The target is a surface-adhesin protein E-like domain-containing protein from the Chryseobacterium group.

Target sequence: MNKLLLASGLFIFSFSCAQDWKYIFENNTDTFYYKPNTENTAWIKVISSKTEYYPKTSTGLKIIDGYTLTLWKFDCENKKAGLLQRNVYSKEDNFLASLQQNKHVVEMAYAIPDTLGEGFFNVFCNNDYQ

Starting nanobody, numbered sequentially along the chain: QVQLVESGGGLVQPGGSLRLSCAASGIIFSKYNAGWYRQAPGKQRELVARSSSKGRTVYADSVKGRFTISRDNDKSTVYLQMNSLKPEDTAVYYCNILRVSDSGYSLKTSWGQGTQVTVSS

Predicted complex (target, then binder):
């Protein structure tokens, strides 16, 4: 039946579009993953033994073995990017902290050479490392 | 200061083999992730294979089992062994190196000029 083949093909592609994290690069302590979100935003996951956050009930920076999820907005035409959200998790997946920006007021900055921001811009806008 | 010299491209019949080399200078190569990308006319540049500074390898699905990436840190060189070549492998192949600093705040990258691989049926 042609409906089953079309439905199977379409559903298989739909499940593939419910995206896995793509490895992009790493250093000794940090591993970076990428996942597209909307037409002009994407998620970055960083797994790190030196993940940083400020606990709600403390004034001191805490460093843990965990990961961050950051949501980035990109303007490929004007070569700019801005951070919309940063969530911090423990290695056991416990939510630890969040920082969020309104996407209409997020500060978009030119992607500065030799920065991680330039790296993420190139991943999203130029499909680098994918 | 950073130079990447690609070699090993050329014309080959379907089913044939080629070995690409990319020799790097002006860097501490062992700290860099190194990889191969390709771009066919009218298509976006795509990953072929990469080797991280820690020995992680990644392959595009279309080349798994046929291509093998390797590196020789003493020669500051990354290699791509391409076996069972197909016409759809025809592209310009680019070497890329990339380092994320130990602090995790900076990223340096460089691209080679490309080497043509043509698989003619």
């Amino acid at each position: 039946m042609n409906k089953l083949l079309l439905a199977s093909g379409l559903f298989i592609f739909s499940f593939s579009c419910a995206q896995d994290w793509k490895y992009i690069f790493e250093n000794n302590t940090d591993t970076f993953y990428y996942k597209p979100n909307t037409e002009n935003t994407a998620w970055i996951k960083v797994i790190s033994s030196k993940t940083e956050y400020y606990p709600k009930t403390s004034t001191g920076l805490k460093i843990i073995d965990g990961y961050t999820l950051t949501l980035w907005k990109f303007d490929c035409e004007n070569k700019k990017a801005g951070l919309l959200q940063r969530n911090v998790y423990s290695k056991e997946d416990n939510f630890l902290a969040s920082l969020q920006q309104n996407k209409h007021v997020v500060e978009m900055a030119y992607a500065i050479p030799d920065t991680l921001g330039e790296g993420f811009f190139n991943v999203f806008c130029n499909n680098d490392y994918q | 200061q950073v130079q990447l010299v690609e070699s090993g491209g050329g014309l080959v019949q379907p089913g044939g083999s080629l070995r690409l080399s990319c020799a790097a200078s002006g860097i501490i190569f062992s700290k860099y992730n190194a990889g191969w990308y390709r771009q066919a006319p009218g298509k976006q540049r795509e990953l072929v294979a990469r080797s991280s500074s820690k020995g992680r390898t990644v392959y595009a699905d279309s080349v798994k089992g046929r291509f093998t990436i390797s590196r020789d840190n003493d020669k500051s060189t990354v290699y791509l062994q391409m076996n069972s070549l197909k016409p759809e492998d025809t592209a310009v192949y680019y070497c890329n190196i990339l380092r994320v600093s130990d602090s995790g705040y900076s990223l340096k990258t460089s691209w080679g000029q490309g080497t043509q691989v043509t698989v003619s049926s």

All structures and binding effects here were computed, not measured.

## Step 1: R50Y and R56N

In the binder's CDR2, Arg50 hydrogen-bonded to the backbone of target Tyr129, while Arg56 lay against target Tyr23 and formed a salt bridge with Glu26. Swapping both was predicted to weaken binding greatly. No reliable pose emerged; losing the charge pair may have contributed.

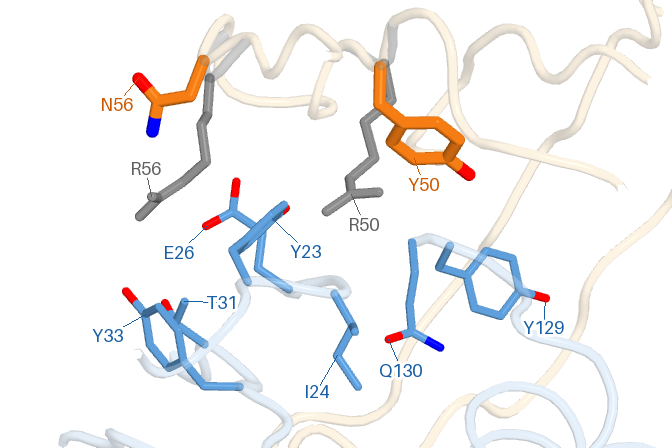
R50Y and R56N overlaid on the parent's pose near target Tyr23, Glu26 and Tyr129, with old side chains gray, new ones orange and target residues blue. Throughout, dashed lines are the polar contacts of just the one model drawn; the text goes by what most predictions agree on, which may be fewer bonds.

## Step 2: S53F and L107F

Ser53 in CDR2 had no lasting contact. Leu107 in CDR3 nestled against target Phe25, Leu116 and Gly119. Computed binding was essentially unchanged. Phe53 reached target Glu26, Asn27 and Asn28, and Phe107 added Thr115 and Tyr129, but binder Asn33 lost its hydrogen bond to target Glu26. Gains and losses may have cancelled.

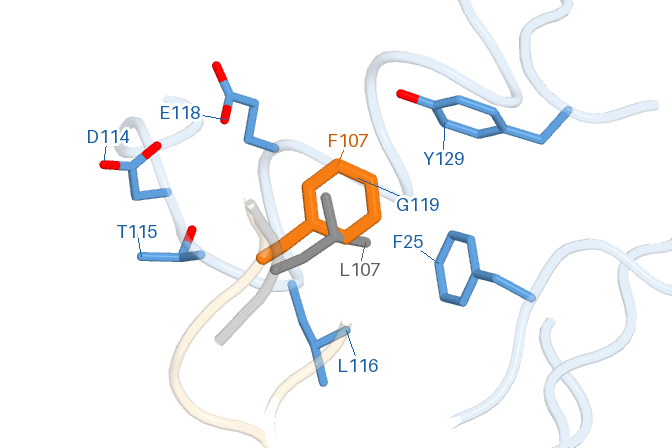
L107F beside target Phe25, Leu116 and Tyr129.

## Step 3: S52A and L107N

Ser52 in CDR2 hydrogen-bonded to target Glu26, and Leu107 covered the nonpolar Phe25 and Leu116. The modelled interaction got far weaker, with no dependable pose. Removing the hydroxyl and putting an amide on a greasy patch were both plausible causes.

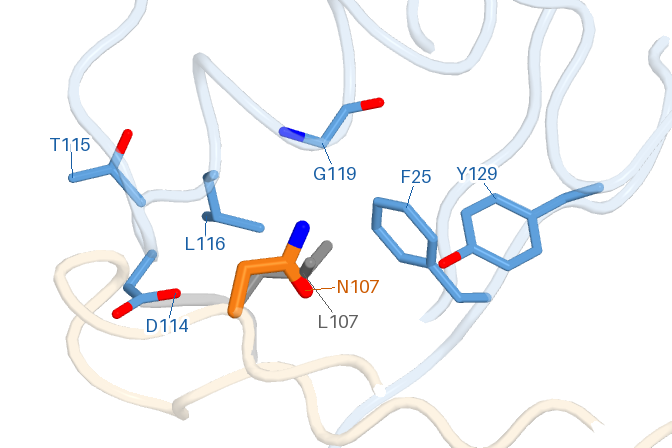
L107N near target Phe25 and Leu116.

## Step 4: S53L

Ser53, which lacked a steady partner, was swapped alone. This was computed to be favorable, and the variant became the parent. Leu53 rested on target Glu26 and Asn27, probably covering surface that serine was too short to reach.

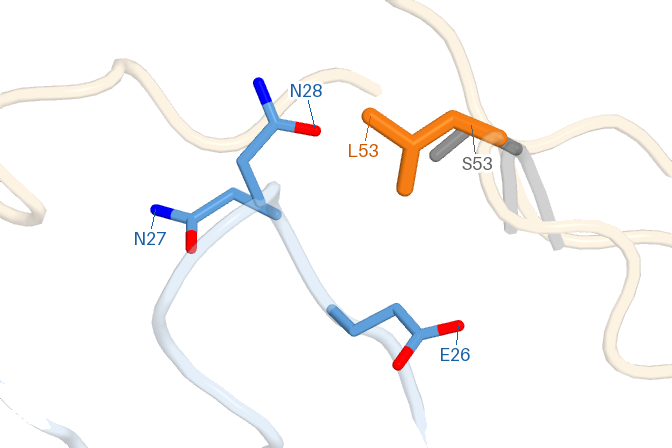
S53L beside target Glu26, Asn27 and Asn28.

## Step 5: V100Y

Val100 in CDR3 sat against target Phe25, Asn27 and Phe32. Computed binding fell sharply with tyrosine there. The model found no convincing pose, suggesting that the site had too little room for a large ring.

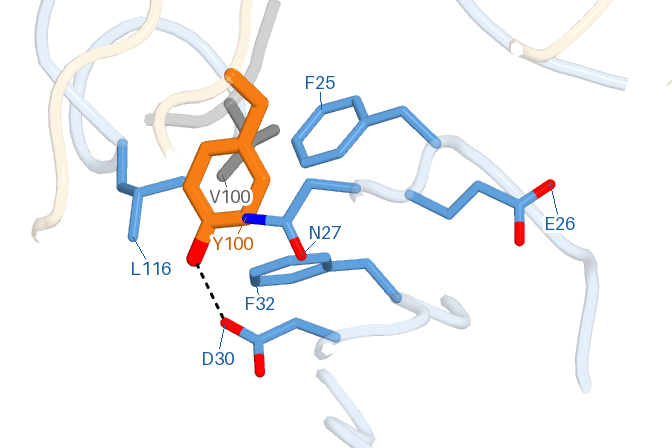
V100Y among target Phe25, Asn27 and Phe32.

## Step 6: L53D and L98V

Leu53 touched target Glu26 and Asn27, while Leu98 in CDR3 lay on target Phe25 and Tyr129. The pair was computed to be strongly unfavorable. Asp53 put a negative charge beside Glu26, a likely source of repulsion. Val98 kept both aromatic partners, though binder Tyr37 lost its hydrogen bond to target Tyr129.

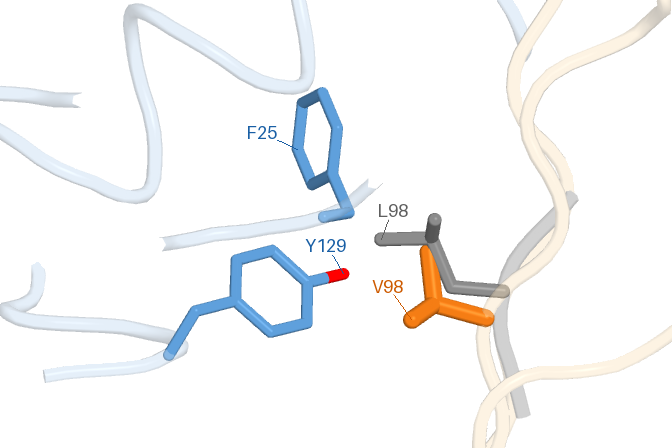
L98V beside target Phe25 and Tyr129.

## Step 7: S103D and G104R

In CDR3, Ser103 only grazed target Lys50, and Gly104 brushed Asn27, Asp30 and Leu116. These swaps were predicted to strengthen binding and were carried forward. Arg104 formed salt bridges with target Asp30 and Glu52, lay against Phe32, and hydrogen-bonded to Ser48 and the Lys50 backbone. Asp103 found no stable partner. A long cation suits such an acidic site, although neither swap was tested alone.

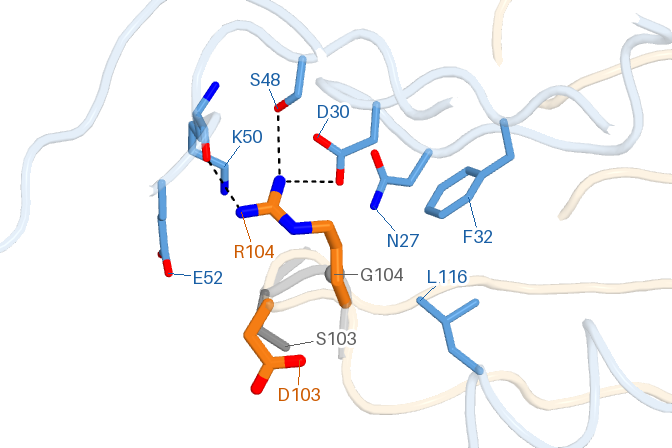
S103D and G104R near target Asp30, Phe32, Lys50 and Glu52.

## Step 8: S52G and K54I

Ser52 hydrogen-bonded to target Glu26, and Lys54, also in CDR2, contacted Glu26 and Asn28. Computed binding went down. Gly52 hardly reached the target, while Ile54 made a backbone hydrogen bond to Glu26 but left Asn28. The acidic Glu26 had lost a neighboring hydroxyl and positive charge, which may explain the decline.

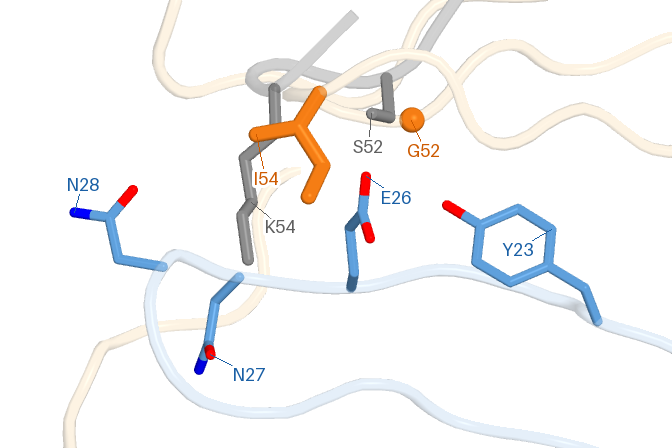
S52G and K54I near target Tyr23, Glu26 and Asn28.

## Step 9: L98F and Y105P

Leu98 lay on target Phe25 and Tyr129, and Tyr105 in CDR3 shared a backbone hydrogen bond with target Leu116. The modelled interaction got weaker. Both new residues kept those contacts, and Pro105 also leaned on Leu116. However, binder Tyr37 came away from target Tyr129 and binder Val100 from target Leu116, perhaps because the loop shifted.

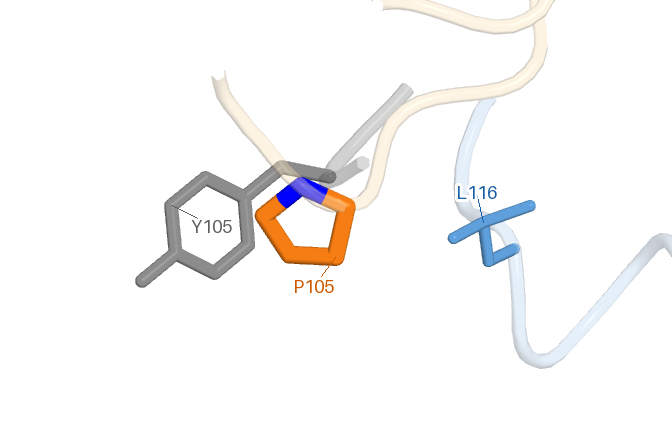
Y105P beside target Leu116.

## Step 10: L98F and S106D

The swap at Leu98 was now paired with one at Ser106, a CDR3 residue skimming target Asp114, Thr115 and Leu116. A large drop in binding was predicted. Binder Tyr37 and Val100 lost the same contacts as in step 9, pointing to the shared Phe98. Arg104 also lost its salt bridge to target Glu52. Asp106 stayed peripheral, though its charge may have been unwelcome near Asp114.

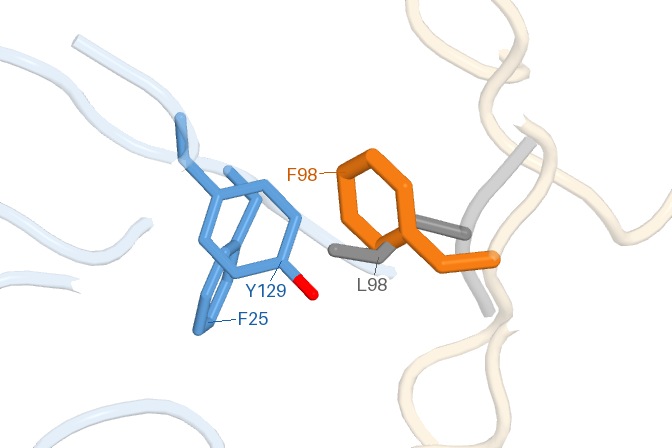
L98F against target Phe25 and Tyr129.

## Step 11: S101R and L107K

Ser101 in CDR3 hydrogen-bonded through its backbone to target Asn27, and Leu107 covered Phe25 and Leu116. The combination was predicted to weaken binding considerably. Arg101 kept the backbone bond. Lys107 gained a salt bridge with target Glu118 but left Phe25 and Leu116, and the charge pair probably could not repay that lost hydrophobic contact.

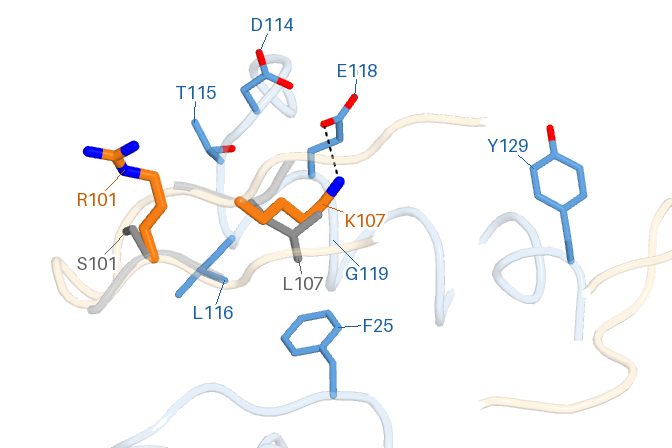
S101R and L107K, with target Phe25, Leu116 and Glu118.

## Step 12: R50H and Y105E

In this parent, Arg50 touched target Tyr129 and hydrogen-bonded to the Ile24 backbone, while Tyr105 had its backbone bond to target Leu116. Computed binding went up, and both swaps were kept. His50 lay against target Tyr23 and hydrogen-bonded to it, Glu105 made only glancing contact, and framework Gln44 reached target Asn127. A compact polar ring may suit Tyr23, but its contribution was not isolated.

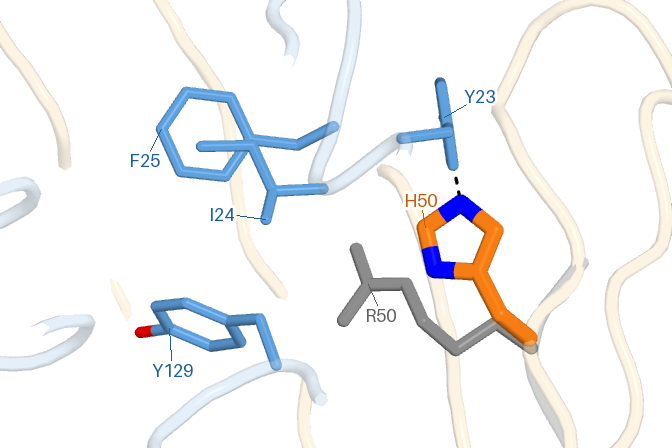
R50H near target Tyr23, Ile24 and Tyr129.

## Step 13: R56T and L107R

Arg56 bridged to target Glu26 and rested on Tyr23, while Leu107 covered target Phe25 and Leu116. The modelled interaction became much weaker, and no trustworthy pose remained. Removing the salt bridge or placing a charge on the nonpolar patch could each have been responsible.

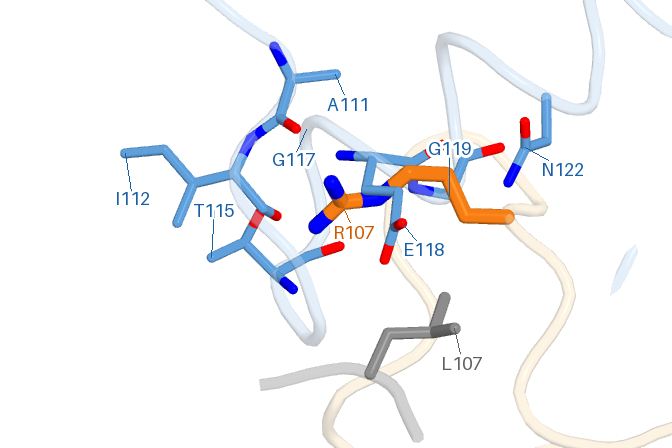
L107R overlaid on the parent's pose near target Thr115, Glu118 and Gly119.

## Step 14: S52T and L53R

Ser52 hydrogen-bonded to target Glu26, and Leu53 lay over Glu26 and Asn27. These swaps were computed to be highly unfavorable. Thr52 still touched Glu26 but lost the bond, and Arg53 merely brushed target Asn28. The likely cost was a looser hold on Glu26, which binder Lys54 also left.

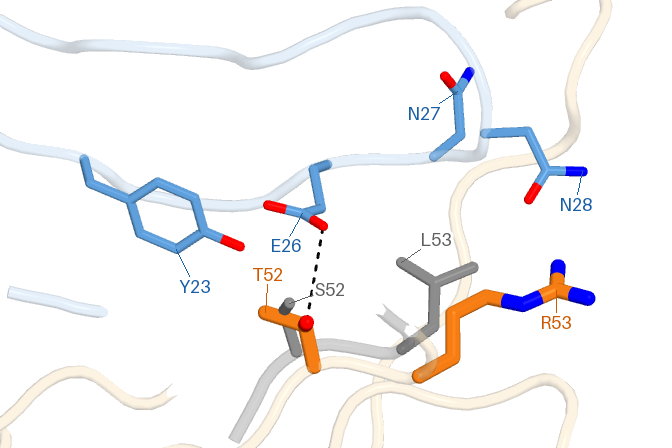
S52T and L53R near target Glu26, Asn27 and Asn28.

## Step 15: D102N and S106G

Asp102 in CDR3 made a backbone hydrogen bond to target Lys50, and Ser106 skimmed target Asp114 and Thr115. Computed binding declined. Asn102 lost that bond and Gly106 remained marginal. The missing bond, or added flexibility from glycine, may have loosened the loop.

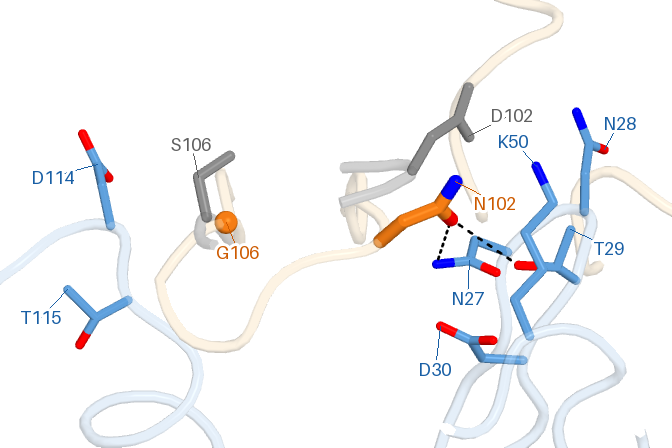
D102N and S106G near target Asp30, Lys50 and Asp114.

## Step 16: E105K and S106K

Glu105 and Ser106 sat at the edge of the interface, near target Asp114 and Thr115. Predicted binding stayed about level. The lysines touched the target just as lightly, so their charges probably faced solvent.

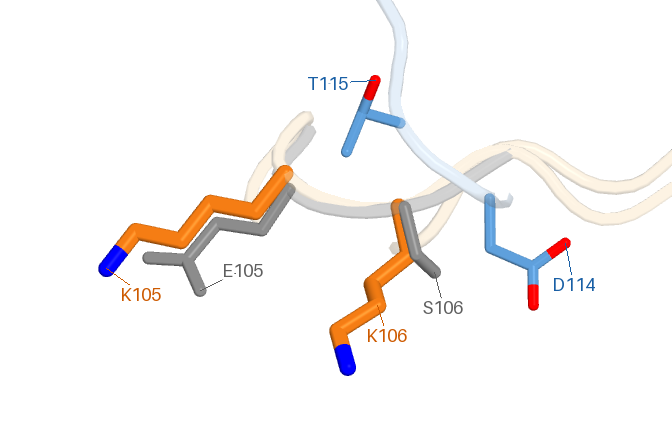
E105K and S106K near target Asp114 and Thr115.

## Step 17: L53K and L98Q

Leu53 covered target Glu26 and Asn27, and Leu98 lay on Phe25 and Tyr129. The modelled interaction weakened greatly. Lys53 traded its packing for a hydrogen bond to target Asn28, Gln98 kept both aromatic neighbors, and binder Arg104 lost its salt bridge to target Glu52. Polar groups seemed poor substitutes for these leucines.

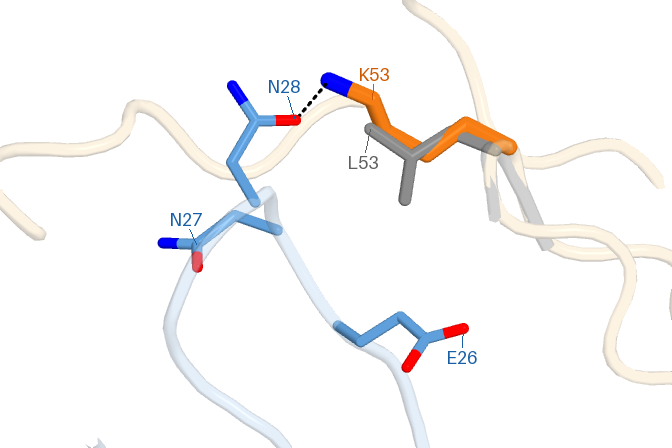
L53K near target Glu26, Asn27 and Asn28.

## The final design

The best design came from step 12 and carried R50H, S53L, S103D, G104R and Y105E. Its predicted binding was far stronger than that of the start, with a confidently modelled interface.

Final sequence: QVQLVESGGGLVQPGGSLRLSCAASGIIFSKYNAGWYRQAPGKQRELVAHSSLKGRTVYADSVKGRFTISRDNDKSTVYLQMNSLKPEDTAVYYCNILRVSDDRESLKTSWGQGTQVTVSS

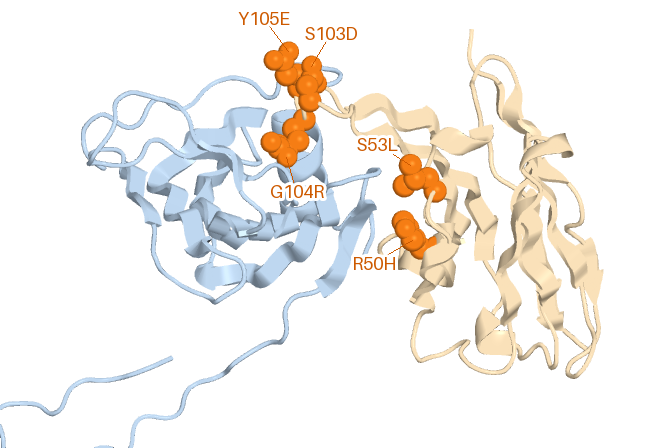
The final complex, with the target pale blue, the binder pale orange and the changed side chains as orange spheres.

## What the target wants

The predictions favor modest nonpolar side chains over target Phe25 and its neighbors: leucine at binder position 98, valine at 100 and leucine at 107, where phenylalanine also seemed tolerated. Around target Tyr23 and Glu26, they favor His50, Ser52, Leu53, Lys54 and Arg56 in the binder. Arg104 suits the acidic site at target Asp30 and Glu52, with binder Asp102 holding the loop beside Lys50. Framework Tyr37, Gln44, Arg45 and Leu47 meet the target's tail, Asn127 to Gln130, but were never varied.

The predictions argue against tyrosine at binder position 100, charge at 53, polar residues at 107, and replacing Ser52, Arg56 or Leu98. Positions 105 and 106 accepted lysine without predicted gain. Only S53L and V100Y were tested alone, so the other preferences are inferences from paired swaps.